Improving a nanobody against a plasmid stabilization protein

The target, a plasmid stabilization system protein from Asticcacaulis: MAEYLFEFTPVARREVIEASRWYASKNPRLGRRFNQQVTDVLADICRSPFRNAEVQSGLRRARLADFPYHLYYRLEDRTLYVAAVLHTRRNPSAWKKRE

The starting nanobody: QLQLQESGPGLVKPSETLSLTCTVSGGSSPNKIYFSGWIRQPPGKGLEWIGHINQSGRTSYNPSLENRVTISVDTSKNQFSLKLSSVTAADTAVYYCARLVLDLDTYKVFFYRGQGTLVTVSS

Predicted starting complex, target first:
């Protein structure tokens, strides 16, 4: 039973697609590397869902290894919600706007 | 429709190598990225991640099992495998193979896990 399901919120999905497309426009290999590192971060979270410190109540943050992007997520029941995928110079807006 | 099925011996003697194979069937698509891996649950304890291997063959292993674990892939058979050497009674657990898939068209993430297979380490 019971491993975590992953889900990108609609906003986070849009954010990751936009970033992926931007890197691919520079070099298709960069786009593929970006996508692979998103998956790497998800795999790391799956191993230790609570390892990353909370940046606010219930919200946690992970960094892509070679890209200046943070992946913000939270755990609700048995689902890991990716709430935002943002350049490191940005912060997510109020939570309700991302739901 | 992606299905994972574990196979291998249910009984392994101490000091020997535990060897399991996961057969992947259904659901193929060229526009996906995935990791394949193994987790286990000892009796009365929580889930423990063993390790995973990505599409390029790069592996990552749980440090507590280091030096005893090998995960490999046979793409021609749609299989990946676990070898855990020098087993003791502490390695008795239900073993699950798993795959995490990112669909590059929708950016939906799918987590697939087999039904699990009990492996007992006993003299």
């Amino acid at each position: 039973m019971a491993e975590y399901l992953f889900e990108f919120t609609p906003v986070a999905r849009r954010e990751v697609i936009e970033a992926s497309r931007w890197y691919a426009s520079k070099n298709p290999r960069l786009g593929r590397r970006f996508n692979q590192q998103v998956t790497d971060v998800l795999a790391d979270i799956c191993r230790s869902p609570f390892r990353n410190a909370e940046v606010q109540s219930g919200l946690r943050r992970a960094r892509l290894a070679d890209f200046p992007y943070h992946l913000y997520y939270r755990l609700e029941d048995r689902t890991l919600y990716v709430a935002a995928v943002l350049h490191t110079r940005r912060n997510p807006s109020a939570w309700k706007k991302r739901e | 429709q992606l299905q994972l099925q574990e196979s291998g011996p249910g009984l392994v003697k101490p000091s020997e190598t535990l060897s399991l194979t996961c057969t992947v069937s259904g659901g193929s698509s060229p526009n996906k990225i995935y990791f394949s891996g193994w987790i286990r649950q000892p009796p009365g304890k929580g889930l423990e991640w063993i390790g995973h291997i990505n599409q390029s063959g790069r592996t990552s292993y749980n440090p507590s099992l280091e030096n005893r674990v090998t995960i490999s892939v046979d793409t021609s058979k749609n299989q990946f495998s676990l070898k855990l050497s020098s087993v003791t009674a502490a390695d008795t657990a239900v073993y699950y193979c798993a795959r995490l898939v990112l669909d590059l068209d929708t950016y939906k993430v799918f987590f697939y896990r087999g039904q699990g297979t009990l492996v007992t380490v006993s003299s």

The site spans two target helices, one bearing Arg13 to Ser20 and the other Asn35 to Arg47, along with strand residues Phe6 and Phe8 and the amino terminus. Numbering is sequential along each chain and follows no antibody scheme. All structures and binding effects here are predicted by computation, not measured in a laboratory.

Each mutant is made from the parent sequence, the best nanobody so far. At first this is the starting design, which has no reliably modelled binding position.

Problem. Would Phe35→His, in CDR1, be a step backward for this binder?

Solution. No, it is a large predicted step forward. The nanobody now settles on the target, with His35 against target Thr39, Asp40 and Ala43. It hydrogen-bonds to Asp40, which a phenylalanine ring cannot do, and this probably helps fix the orientation. The mutant becomes the parent sequence.

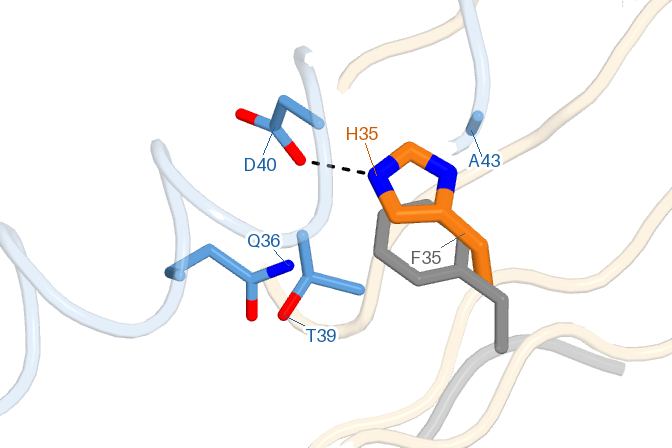
Phe35→His, with the old side chain gray, the new one orange, and target Gln36, Thr39, Asp40 and Ala43 blue. Only one of the repeated predictions is pictured each time, with dashes for its possible hydrogen bonds; the text goes by what most predictions agree on, which may be fewer bonds.

Problem. Would His35→Tyr likely compromise the binder's hold on the target?

Solution. Yes, severely, the prediction says. The defined binding position disappears. Tyrosine can also donate a hydrogen bond, but is probably too long to take histidine's place beside target Asp40.

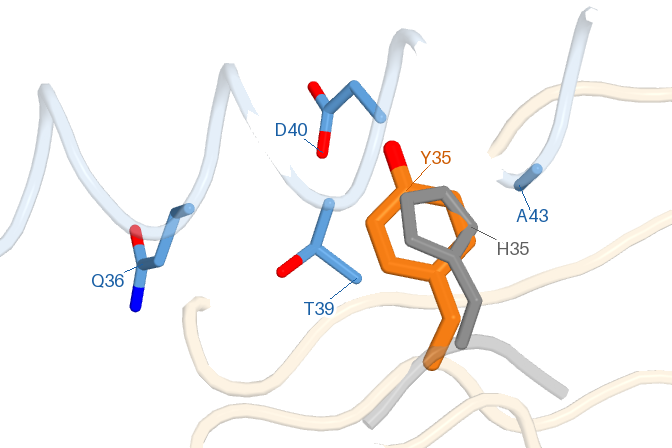
His35→Tyr near target Gln36, Thr39, Asp40 and Ala43.

Problem. Is Arg58→Ser/Phe111→Tyr favourable or unfavourable for binding?

Solution. Favourable, as computed, and both mutations are kept. In CDR2, Arg58 only grazes the target, and serine makes no lasting contact. In CDR3, Tyr111 still meets target Glu3 and Cys46, but loses target Phe50 and a backbone hydrogen bond with Glu3. Elsewhere, binder Tyr34 and Gln55 gain backbone hydrogen bonds to target Gln36. This mutant alone cannot divide the credit.

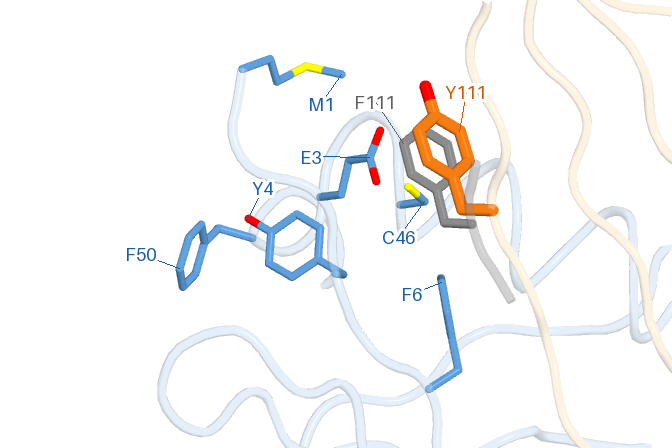
Phe111→Tyr near target Glu3, Phe6, Cys46 and Phe50.

Problem. Could Pro30→Ile/Leu100→Ile cost the binder some of its grip?

Solution. No, the modelled grip stays about as before. Position 30 in CDR1 loses a backbone hydrogen bond to target Arg32, and position 100 in CDR3 keeps target Ala43 but leaves Phe6 and Leu42. The contacts do not explain why this costs so little. The parent sequence stays.

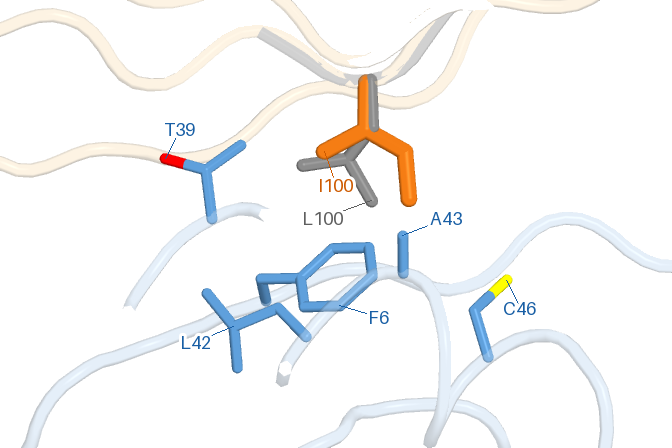
Leu100→Ile near target Phe6, Leu42 and Ala43.

Problem. True or false: Val109→Leu, in CDR3, changes binding very little.

Solution. False; predicted binding deteriorates sharply. Leucine keeps valine's contacts with target Phe6 and Leu42 and adds Phe8, but binder Tyr34 and Gln55 lose their bonds to target Gln36. Extra bulk in this hydrophobic patch may nudge the other loops out of place.

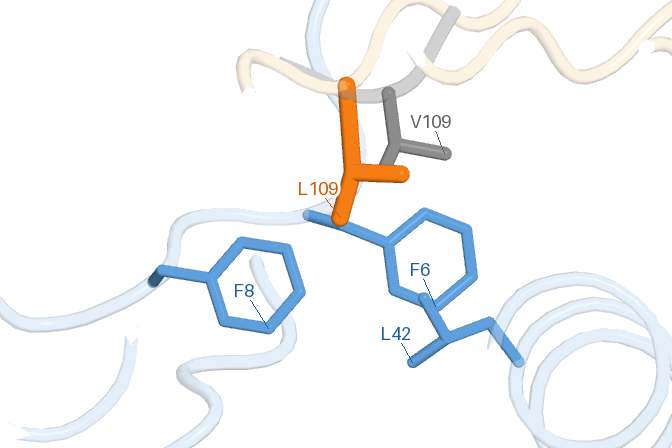
Val109→Leu near target Phe6, Phe8 and Leu42.

Problem. Where does the CDR2 mutant Asn54→His/Gln55→Asn land relative to the parent sequence?

Solution. Far below it in predicted binding. His54 keeps the hydrogen bond to target Asp40 but no longer rests against it, and the shorter Asn55 loses target Gln36. Binder His35 also gives up its bond to Asp40 while binder His52 gains one, suggesting a poorer arrangement around the carboxylate.

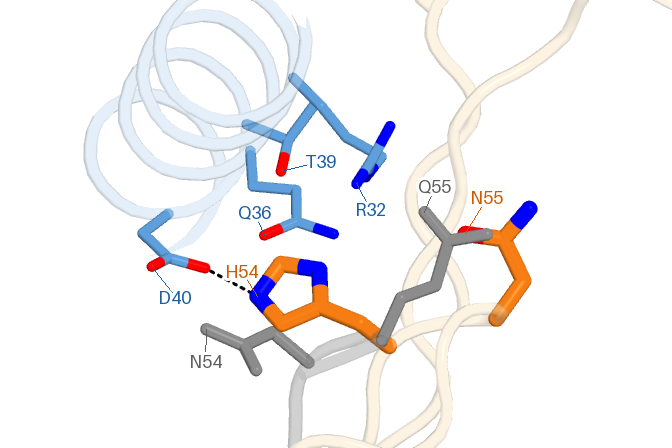
Asn54→His/Gln55→Asn near target Arg32, Gln36, Thr39 and Asp40.

Problem. Would Leu100→Trp be a step backward?

Solution. Yes, computed binding worsens greatly. Tryptophan retains target Phe6 and Leu42 but loses Ala43, and binder Val109 parts from Leu42. The large indole probably crowds a patch that the two side chains share.

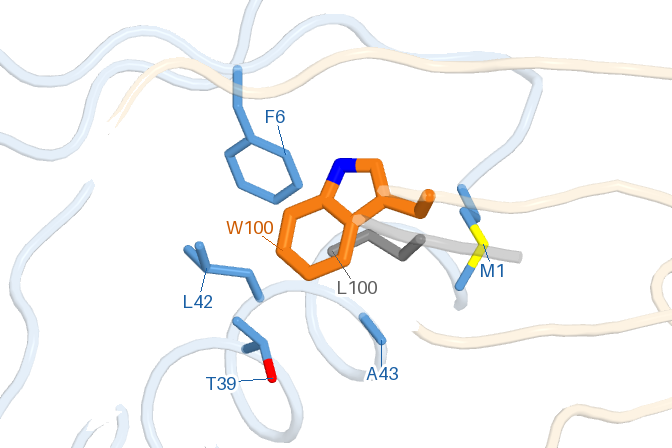
Leu100→Trp near target Phe6, Leu42 and Ala43.

Problem. Would Thr106→Asn/Tyr111→Val, both in CDR3, likely compromise the hold?

Solution. Yes, the expected damage is large, and no dependable complex forms. In the parent sequence, Thr106 only brushes target Arg13, while Tyr111 lies against target Glu3 and Cys46. Losing the ring is a plausible cause, but the mutations are not separated.

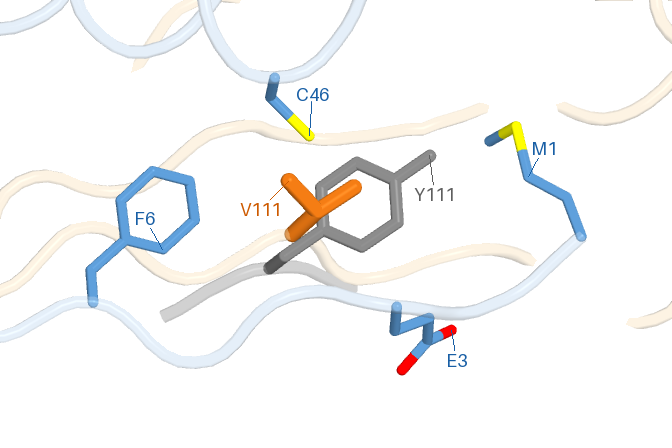
Tyr111→Val, overlaid on the parent sequence's pose, near target Met1, Glu3, Phe6 and Cys46.

Problem. Is His52→Trp/Gln55→Tyr, in CDR2, favourable or unfavourable?

Solution. Strongly unfavourable, by prediction. His52 skims target Asp44 and Arg47, whereas Trp52 leans on target Ala43. Tyr55 loses the backbone hydrogen bond to target Gln36. Two bulky rings may fit poorly on this largely polar helix face.

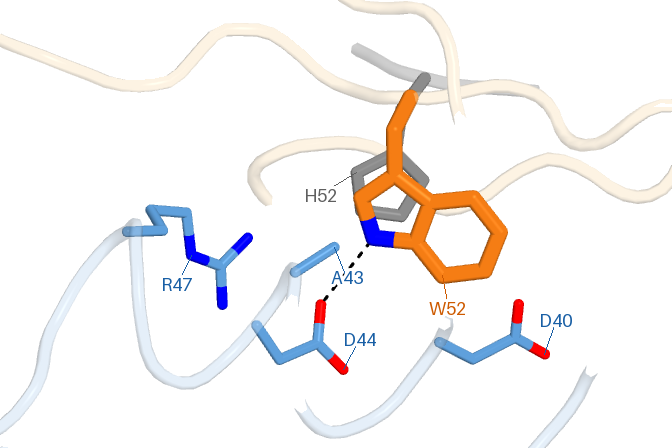
His52→Trp near target Asp40, Ala43, Asp44 and Arg47.

Problem. Could Ile33→His/Asn54→His cost the binder some grip?

Solution. Yes, the modelled grip loosens greatly. Ile33 in CDR1 covers target Asn35, Gln36 and Thr39, and histidine loses Gln36. The bonds around target Asp40 rearrange just as in the earlier His54 mutant, which casts suspicion on that shared mutation without isolating it.

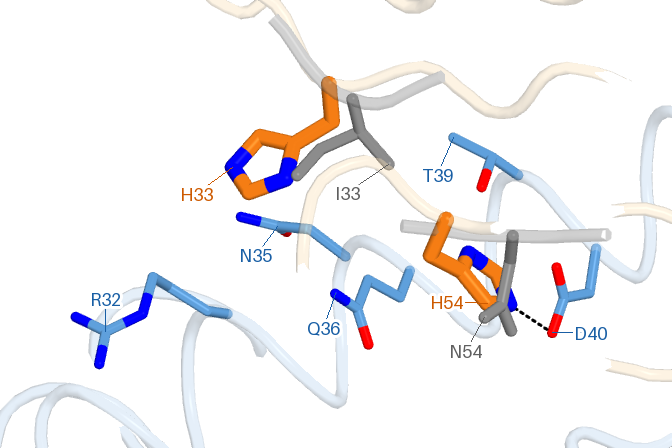
Ile33→His/Asn54→His near target Asn35, Gln36, Thr39 and Asp40.

Problem. True or false: Asn54→Tyr/Thr106→Ala changes binding very little.

Solution. False; predicted binding falls steeply, leaving no clear placement. Tyrosine may be too large to nestle against target Gln36 and Asp40 as Asn54 does, though removing Thr106 from beside target Arg13 could contribute.

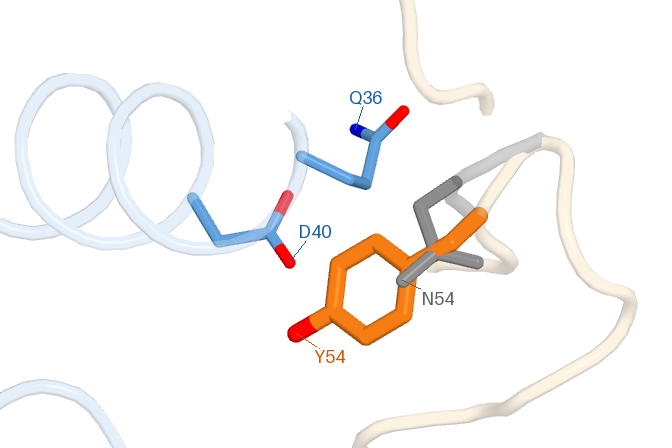
Asn54→Tyr near target Gln36 and Asp40.

Problem. Where does Leu102→Ile, in CDR3, land relative to the parent sequence?

Solution. Far below it, as computed. Leu102 rests on target Thr39, whereas the mutant cannot be placed reliably. Isoleucine is the same size but branches nearer the backbone, which may disturb the loop's shape.

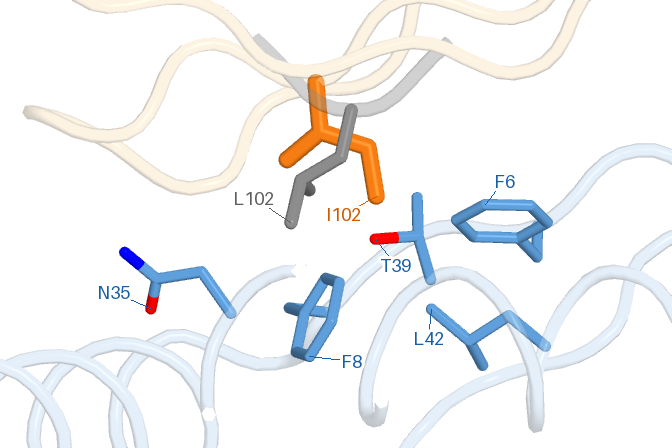
Leu102→Ile near target Asn35, Thr39 and Leu42.

Problem. Would His35→Phe/Tyr111→Phe be a step backward?

Solution. Yes, predicted binding is far worse. With both starting phenylalanines restored, the binding position is again uncertain. Phe35 cannot hydrogen-bond to target Asp40, and the ring beside target Glu3 and Cys46 loses its hydroxyl; either may matter.

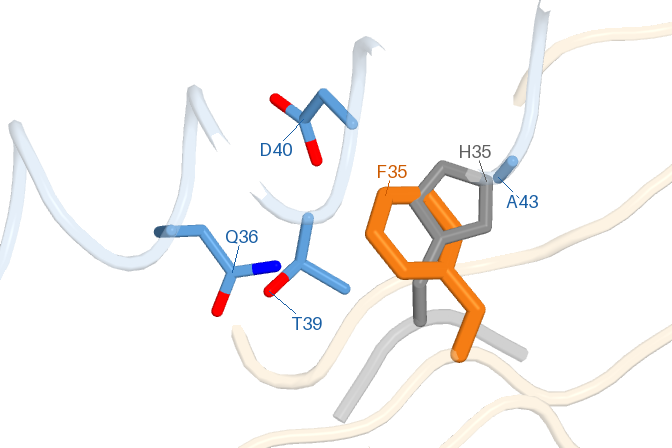
His35→Phe near target Gln36, Thr39, Asp40 and Ala43.

Problem. Would Tyr111→Phe alone likely compromise the hold?

Solution. Yes, the modelled hold is much weaker. The ring still meets target Glu3 and Cys46, yet binder Tyr34 and Gln55 lose their bonds to target Gln36, and binder Leu102 leaves target Thr39. The hydroxyl therefore matters in this parent sequence, although its local contacts do not show why.

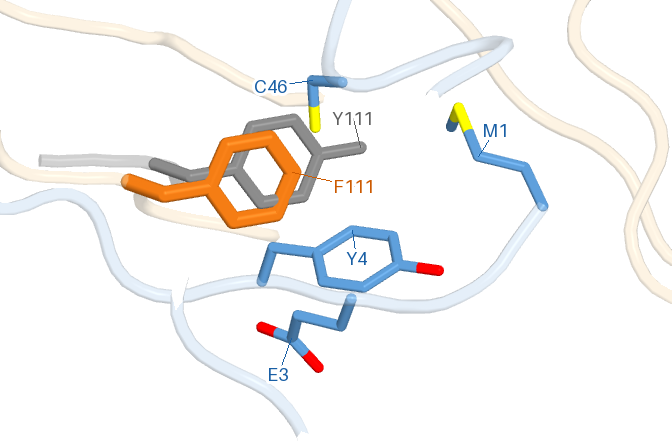
Tyr111→Phe near target Met1, Glu3, Tyr4 and Cys46.

Problem. Is Pro30→Ala/His52→Tyr favourable or unfavourable?

Solution. Unfavourable, by prediction. Ala30 lacks the backbone bond to target Arg32, and Tyr52, like histidine, only skims the helix around target Asp44. The two backbone bonds to target Gln36 also vanish, perhaps accounting for the decline.

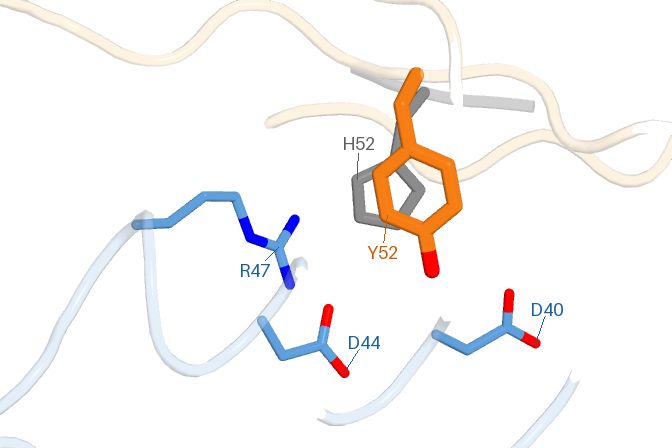
His52→Tyr near target Asp40, Asp44 and Arg47.

Problem. Could Ile33→Gln/Tyr107→His cost the binder some grip?

Solution. Yes, the expected grip loosens drastically, and no convincing complex remains. Tyr107 in CDR3 spans target Phe8, Arg13, Val16 and Ile17 and hydrogen-bonds to target Asn35. The smaller histidine probably cannot do both jobs, but replacing Ile33 with a polar chain beside target Thr39 may also hurt.

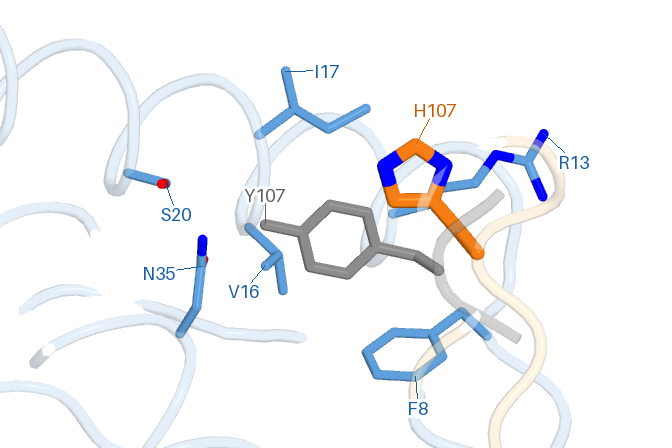
Tyr107→His near target Phe8, Arg13, Val16, Ile17, Ser20 and Asn35.

Problem. True or false: His52→Tyr alone changes binding very little.

Solution. False; computed binding deteriorates. Where histidine makes glancing contact, tyrosine now hydrogen-bonds to target Asp44 and lies against Arg47. However, binder Asn54 no longer sits snugly on target Asp40, a loss that may outweigh those gains.

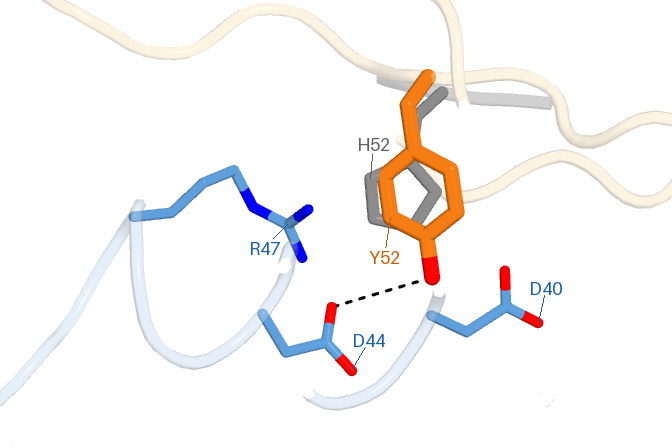
His52→Tyr beside target Asp40, Asp44 and Arg47.

Problem. Where does His35→Asn/Lys108→Arg land relative to the parent sequence?

Solution. Above it in predicted binding, so both mutations are kept. Binder Asn35 preserves the hydrogen bond to target Asp40 and the contact with Ala43, while binder His52 gains a bond to target Asp44. Neither lysine nor arginine at CDR3 position 108 touches the target steadily. The compact amide may let neighbouring side chains settle better, but neither mutation is tested alone.

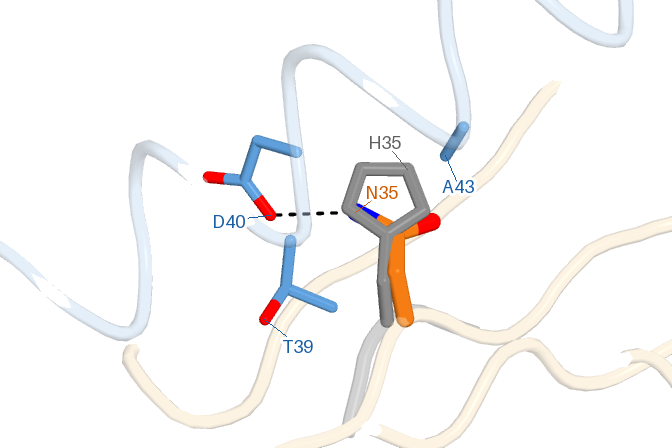
His35→Asn near target Thr39, Asp40 and Ala43.

Problem. Would Val109→Leu/Tyr111→Pro be a step backward?

Solution. Yes, modelled binding worsens greatly, with no trustworthy placement. In the new parent sequence, Val109 meets target Phe6, Phe8 and Leu42, and Tyr111 rests on Phe6. Leucine has already fared poorly alone, and proline removes the aromatic ring while constraining the backbone, so both may contribute.

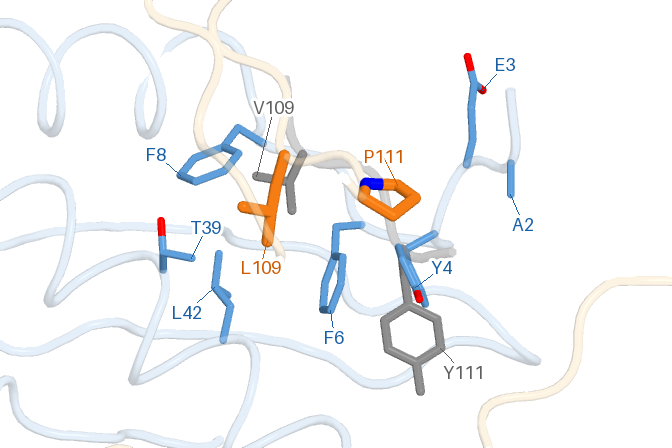
Val109→Leu/Tyr111→Pro near target Glu3, Phe6, Phe8 and Leu42.

The best design carries Phe35→Asn/Arg58→Ser/Lys108→Arg/Phe111→Tyr and is predicted to bind far better than the start, with a confidently modelled interface.

Its sequence: QLQLQESGPGLVKPSETLSLTCTVSGGSSPNKIYNSGWIRQPPGKGLEWIGHINQSGSTSYNPSLENRVTISVDTSKNQFSLKLSSVTAADTAVYYCARLVLDLDTYRVFYYRGQGTLVTVSS

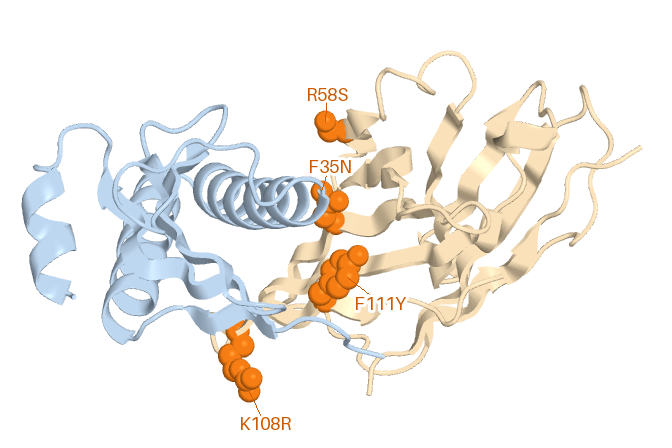
The final complex, with the target pale blue, the binder pale orange, and side chains that differ from the start as orange spheres.

What, then, does this target want? Around target Asp40, the predictions favour compact hydrogen-bond donors: asparagine or histidine at binder position 35, and asparagine at 54. Along the same helix, binder His52 bonds to target Asp44, the backbone of binder Tyr34 bonds to target Gln36, and binder Ile33 supplies nonpolar packing.

In CDR3 they favour closely fitted hydrophobic side chains: Leu100 and Val109 against target Phe6 and Leu42, with leucine retained at 102. Tyrosine suits binder position 111, on target Phe6, and position 107, which bridges the two helices by hydrogen-bonding to target Ser20 and Asn35. From the binder's framework, Trp49 lies against target Arg47, and Arg113 forms a salt bridge with target Glu3.

The predictions argue against phenylalanine or tyrosine at binder position 35, larger rings at 52 and probably any ring at 54, extra bulk at 100 or 109, isoleucine at 102, and removal of the hydroxyl at 111. A new local contact tends not to pay when it disturbs the binder's fit around target Gln36 and Asp40.